# Designing an antibody against a PilZ domain surface

How does an antibody grip a surface of strands where long, charged side chains lie among nonpolar ones? Burying a charge costs it its water, while nonpolar groups reward only a close fit. The target here is a PilZ domain-containing protein from Brevundimonas sp., and the binder is an antibody Fv.

Target: MRGTDNRRRERPRIAVTAQIVHGPMKETHAVVVRNMHEGGAKVRLTSTRGVMLSGPVILKLTTEERHCTVVWQAGDEVGLRFSQQS

Starting design: VH: EVQLEESGPELVKPGASVKISCKASGYTFTGYLMNWLRQKPGQGLEWIGWVVLSVTNYNEKFKDKATLTADTSSSIVYMHLSSLTSDDNAVYFCTRTDGGSNLAYWGEGTLLTVSS VL: DILMTQTPLSLPVSLGDQASISCRSSQSLEHDFFPPDLEWYLQKPGQSPTLLIYKVSNRASGVPDRFSGSGSGTDFTLKISRVEAEDLGVYYCFQDLHDRFTFGAGTKLEVK

Every structure and every shift in binding below comes from computation, not experiment. Numbering runs sequentially along each chain, not by an antibody scheme. Binder residues are marked heavy or light, and each mutant is made from and compared with the incumbent, the best design so far.

## The loops around target R34

Q: What does heavy G31→D/V52→L with light P35→D do?

A: Predicted affinity is about the same. In a shifted pose, heavy L52 keeps to target V16 but trades V32 for T17, apparently an even exchange. Neither aspartate finds a firm partner.

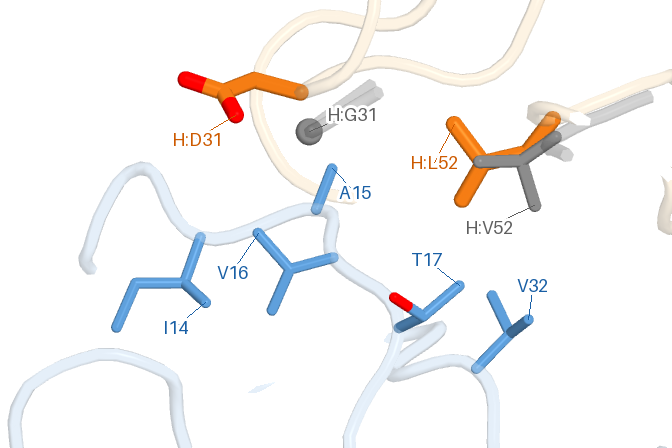
Heavy V52→L/G31→D beside target I14 to T17 and V32, with old side chains gray, new ones orange and the target blue. Throughout, dashed lines are the polar contacts of just the one model drawn; the text follows the consensus of the predictions, so the two can differ.

Q: What about heavy W50→G with light D32→E/D37→T/D96→E?

A: The model finds binding less likely, and offers no trustworthy pose. In the incumbent, heavy W50 lies against target V32, R34 and R44, light D37 hydrogen-bonds to target N35, and light D96 pairs with target R34. Disturbing any of these could be costly.

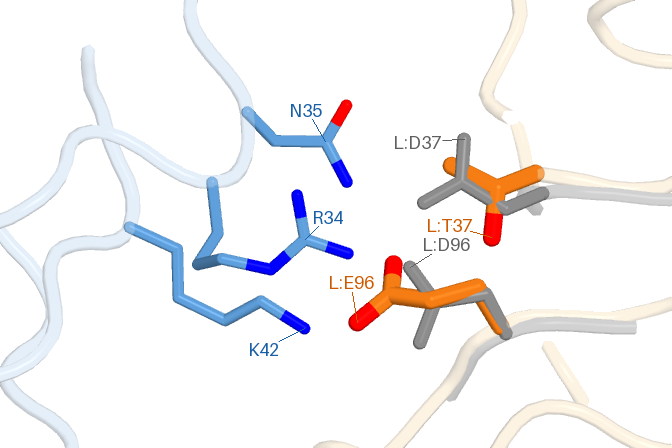
Light D96→E/D37→T, laid onto the earlier pose, near target R34, N35 and K42.

Q: How does heavy V55→I with light H98→Y/D99→K fare?

A: It is expected to be a weaker binder, of uncertain placement. Light D99 forms salt bridges with target R34 and R44. Lysine would face those arginines with a like charge, which plausibly outweighs any relief near target E77.

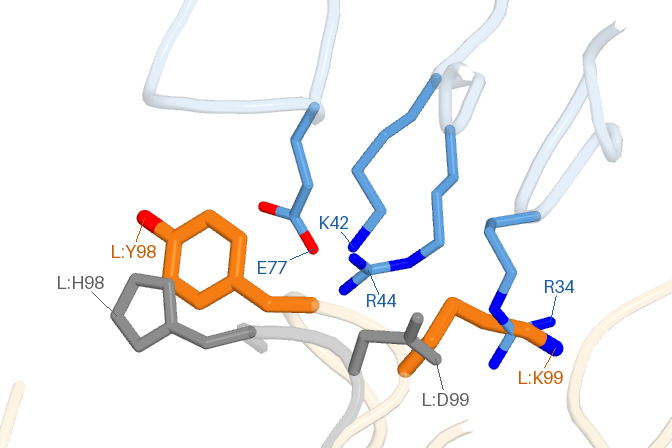
Light D99→K/H98→Y, laid onto the earlier pose, near target R34, K42, R44 and E77.

Q: And light F34→Y/N58→L/D96→Y?

A: Predicted affinity is lower, and the pose is unresolved. Light F34 nestles among target N35, H37, G40, A41 and K42, where a hydroxyl may not fit. Tyrosine at light 96 also removes the charge facing target R34.

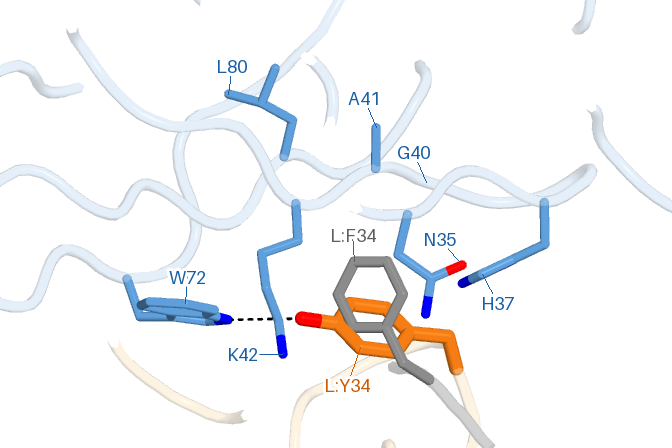
Light F34→Y among target N35, H37, G40, A41, K42, W72 and L80.

## Light CDR1 and the heavy loops

Q: What follows from heavy G100→N with light F33→L?

A: Little change in affinity is expected. The pose shifts, and light L33 meets target G79, L80 and R81, where phenylalanine met V71 and R81. Heavy 100 loses its backbone hydrogen bond to target R34, but heavy S101 bonds to that arginine's backbone, perhaps compensating.

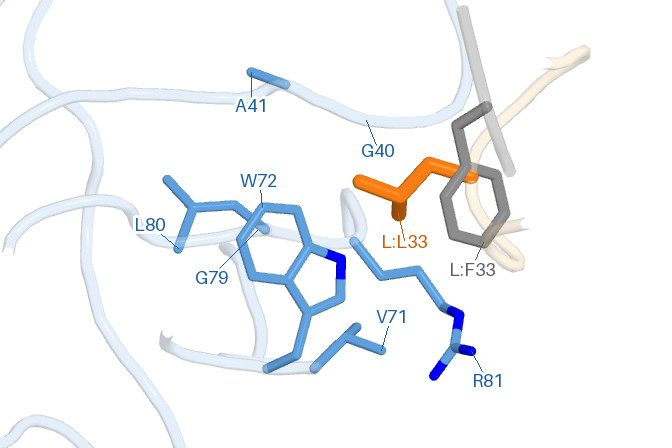
Light F33→L near target G40, A41, V71, W72 and G79 to R81.

Q: What does heavy W50→V/L53→G do?

A: This pair is expected to reduce affinity, and no reliable pose emerges. Heavy L53 only grazes target T17, so suspicion falls on heavy 50: valine cannot cover the target arginines as a broad indole ring does.

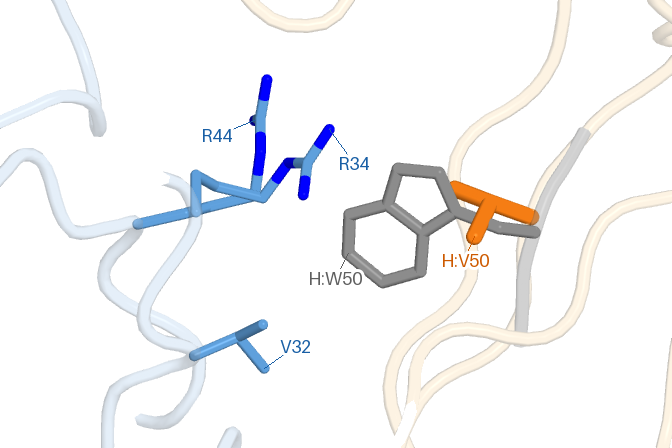
Heavy W50→V, laid onto the earlier pose, near target V32, R34 and R44.

Q: How about heavy G31→P/Y32→V/G100→S?

A: Binding is about as likely, by the model. Heavy 31 and 32 remain marginal. As the pose shifts, the heavy 100 backbone bonds to target N35 instead of R34, which heavy N102 picks up.

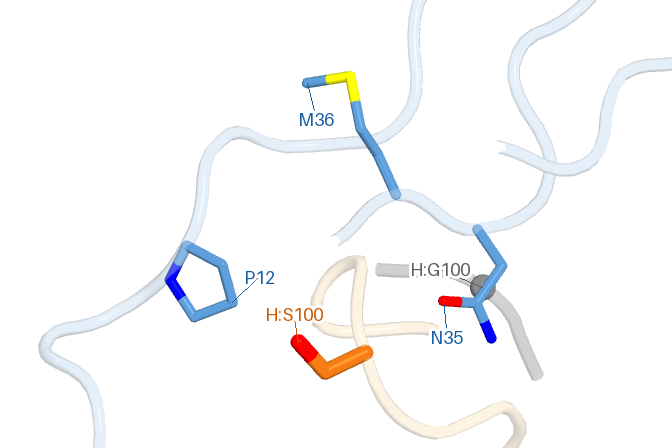
Heavy G100→S near target P12, N35 and M36, with the old binder laid onto the new pose.

Q: And heavy V52→L/G100→Y with light E30→D/F33→L?

A: Predicted affinity hardly moves. In another shifted pose, heavy Y100 gives up the bond to target R34 to rest on P12 and M36, and heavy L52 adds target T17. Light L33 holds only target R81, so gains and losses may cancel.

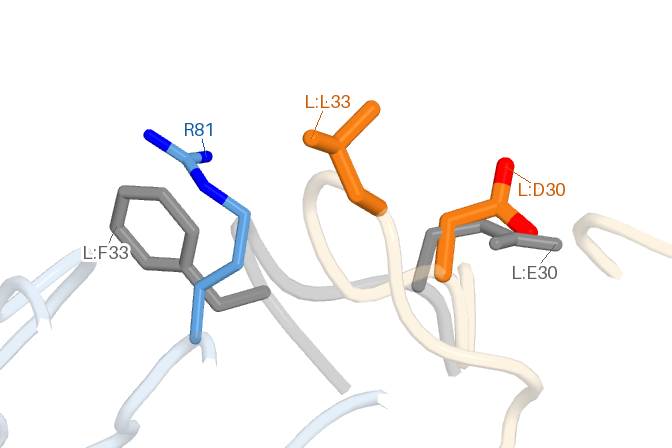
Light F33→L/E30→D and target R81, with the old binder laid onto the new pose.

Q: What happens with heavy N57→H and light F33→L?

A: The mutant is expected to be a far stronger binder and becomes the incumbent. The pose moves, and heavy H57 packs against target R44, which asparagine only brushed. Light L33 settles among target V71, W72, G79, L80 and R81, its backbone bonding to H37, while light F34 gains target M36. Earlier mutants carrying this leucine showed no gain, so it may need the histidine or the pose they share.

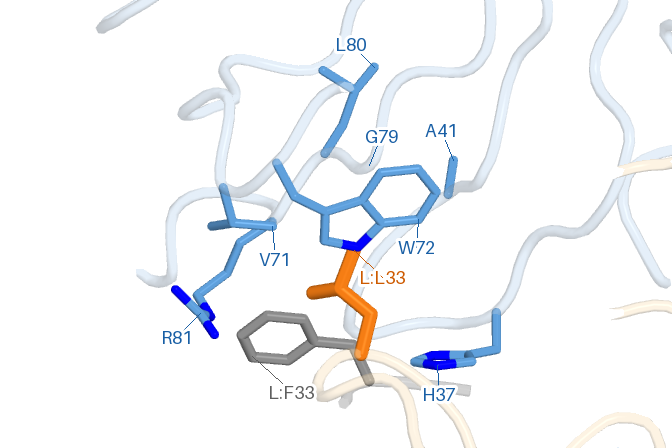
Light F33→L among target H37, A41, V71, W72 and G79 to R81.

## The CDR3 loops and their neighbours

Q: What does light L33→F/D96→E/H98→Y do?

A: Predicted affinity is lower. Light F33 retreats to target V71 and R81, losing the H37 bond. Light E96 keeps its charge yet loses target R34 and K42, suggesting that length matters. New packing by light Y98 on target W72 and A74 apparently cannot compensate.

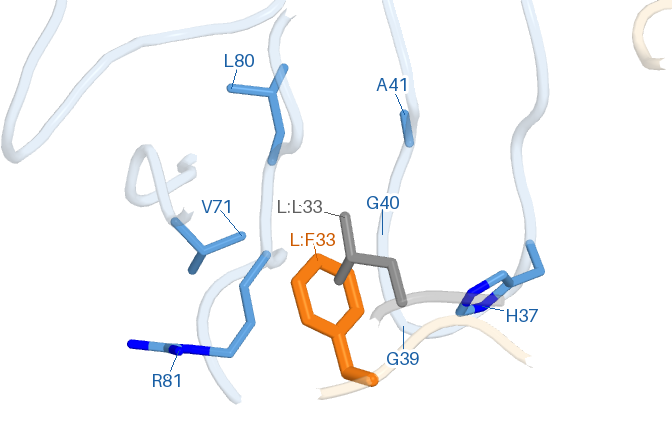
Light L33→F near target H37, G39 to A41, V71, L80 and R81.

Q: How does heavy G100→V with light Y54→I fare?

A: A weaker binder is expected. Heavy V100 swaps the backbone bond to target R34 for packing on E10 and R11, and in the shifted pose light D96 loses its salt bridge to target R34. Light 54, in the framework, has no lasting contact either way.

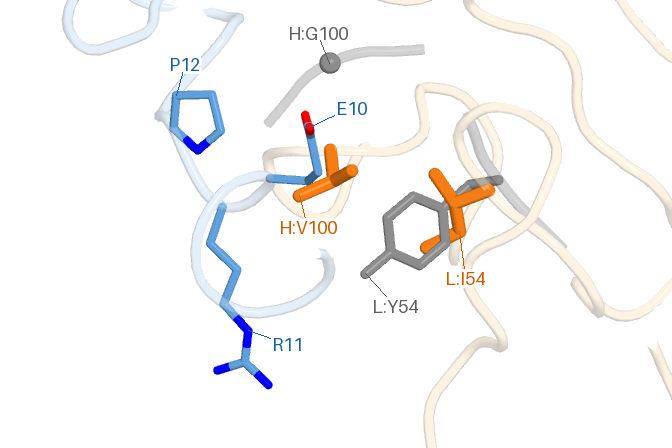
Heavy G100→V and light Y54→I with target E10 to P12, the old binder laid onto the new pose.

Q: What about heavy G99→P with light D32→P/H98→N?

A: These replacements are expected to enhance affinity, and all are carried forward. Light P32 trades a salt bridge with target R81 for packing on W72, which light L97 also reaches. Heavy H57 gains a hydrogen bond to target R44, though light 98 loses one to E77 and heavy W50 and G100 let go of R34. The prolines may stiffen their loops, but no replacement can be credited alone.

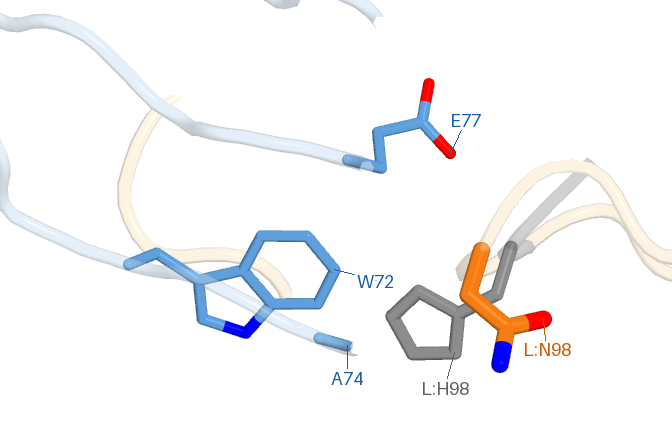
Light H98→N near target W72, A74 and E77.

Q: And heavy W50→R/G100→L with light R59→L/N98→E?

A: Binding is far less likely, by the model, which cannot place the mutant confidently. Heavy R50 would put a positive charge by target R44, and light E98 a negative one by target E77. Either repulsion could contribute.

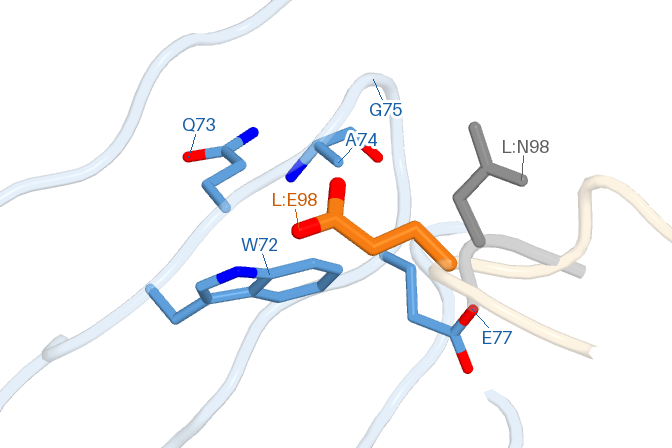
Light N98→E, laid onto the earlier pose, near target W72 to G75 and E77.

## The rim of the interface

Q: What follows from heavy V55→T/Y105→R with light L33→M/F101→L?

A: The set is expected to reduce affinity. Heavy T55 keeps valine's contacts, and heavy R105 turns a hydrogen bond with target E10 into a salt bridge. But the pose shifts, light L97 leaves target W72, and light M33 retains only target V71. Branched leucine may fill that niche better.

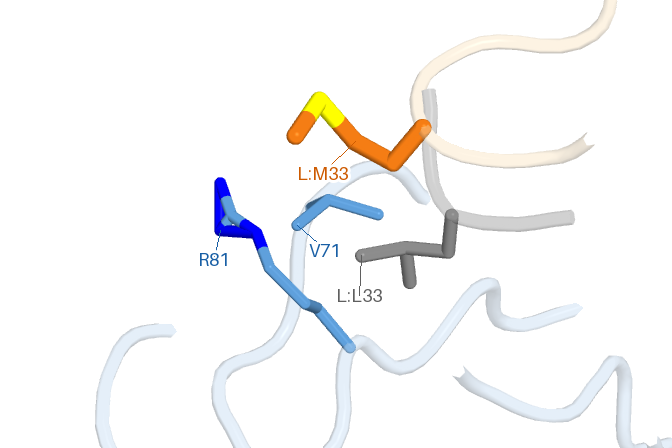
Light L33→M near target V71 and R81, with the old binder laid onto the new pose.

Q: What does heavy T97→S with light S61→V/L97→F do?

A: Predicted affinity stays level. Light F97 extends from target W72 to A74, and light N98 gains hydrogen bonds to target R44, A74 and E77. Extra contacts do not guarantee a better design.

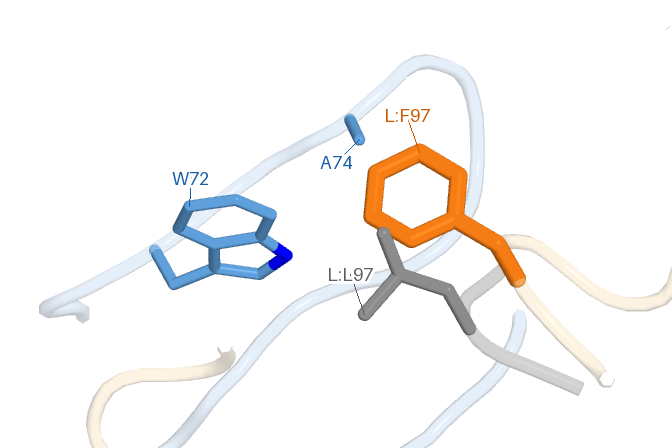
Light L97→F beside target W72 and A74.

Q: How about heavy L53→V/N102→H with light E30→P?

A: A much weaker binder is expected. Heavy 102 loses its hydrogen bond to target R34, while heavy 53 and light 30 lose faint contacts with target T17 and W72. These losses hardly explain so large a drop.

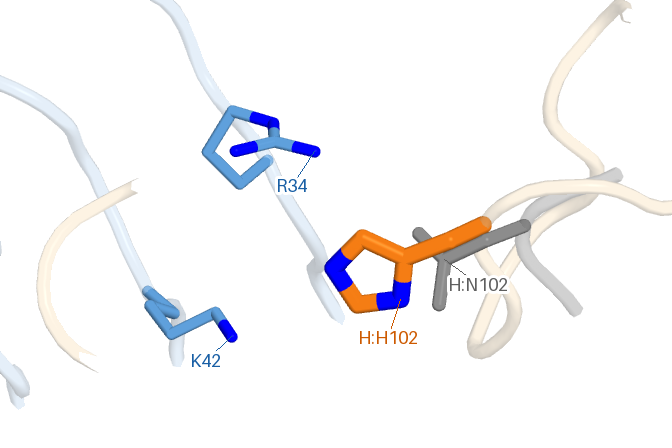
Heavy N102→H near target R34 and K42.

Q: And heavy G31→N/V52→L/G100→E/A104→D?

A: Predicted affinity is higher, making this the incumbent. Heavy N31 bonds backbone to backbone with target A15, heavy L52 moves from target V16 to A15 and V32, and heavy P99 gains target N35. The new acids form no salt bridges, though they may suit a basic surface. Heavy L52 appeared earlier without a gain, so credit stays with the set.

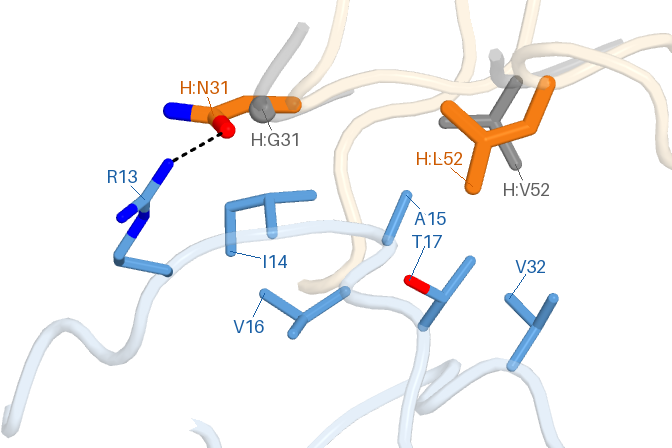
Heavy V52→L/G31→N beside target R13 to T17 and V32.

## What this target wants

That last mutant is the best overall, with a confidently modelled interface and a predicted affinity far above the start. It carries heavy G31→N/V52→L/N57→H/G99→P/G100→E/A104→D and light D32→P/F33→L/H98→N.

Final design: VH: EVQLEESGPELVKPGASVKISCKASGYTFTNYLMNWLRQKPGQGLEWIGWVLLSVTHYNEKFKDKATLTADTSSSIVYMHLSSLTSDDNAVYFCTRTDPESNLDYWGEGTLLTVSS VL: DILMTQTPLSLPVSLGDQASISCRSSQSLEHPLFPPDLEWYLQKPGQSPTLLIYKVSNRASGVPDRFSGSGSGTDFTLKISRVEAEDLGVYYCFQDLNDRFTFGAGTKLEVK

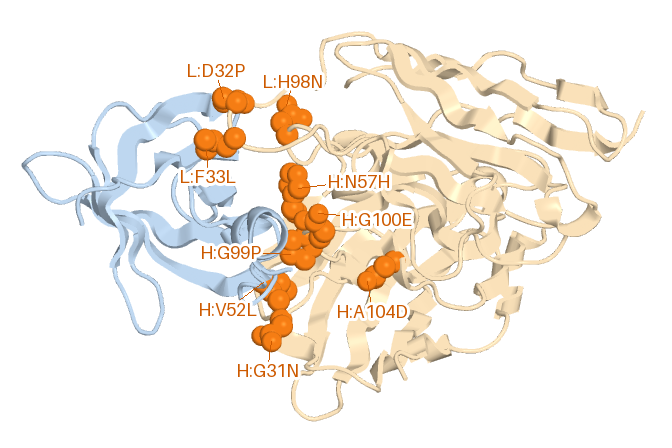
The final complex, target pale blue and binder pale orange, with side chains that differ from the start as orange spheres.

The predictions favor meeting target R34 and R44 with aspartates at light 96 and 99, and flanking R44 with rings, heavy W50 and H57. Light D37 pairs with target K42. They also favor close nonpolar fit: light L33 between target V71 and G79 to R81, light F34 against target N35 to K42, and light P32 and L97 on target W72. Heavy N31 and L52 hold the strand at target A15.

The model disfavors mutants that shrink or charge heavy W50, alter light D96, exchange light L33 for phenylalanine or methionine, or put like charges by the target's arginines or E77. Since replacements always came in groups, each preference remains an inference.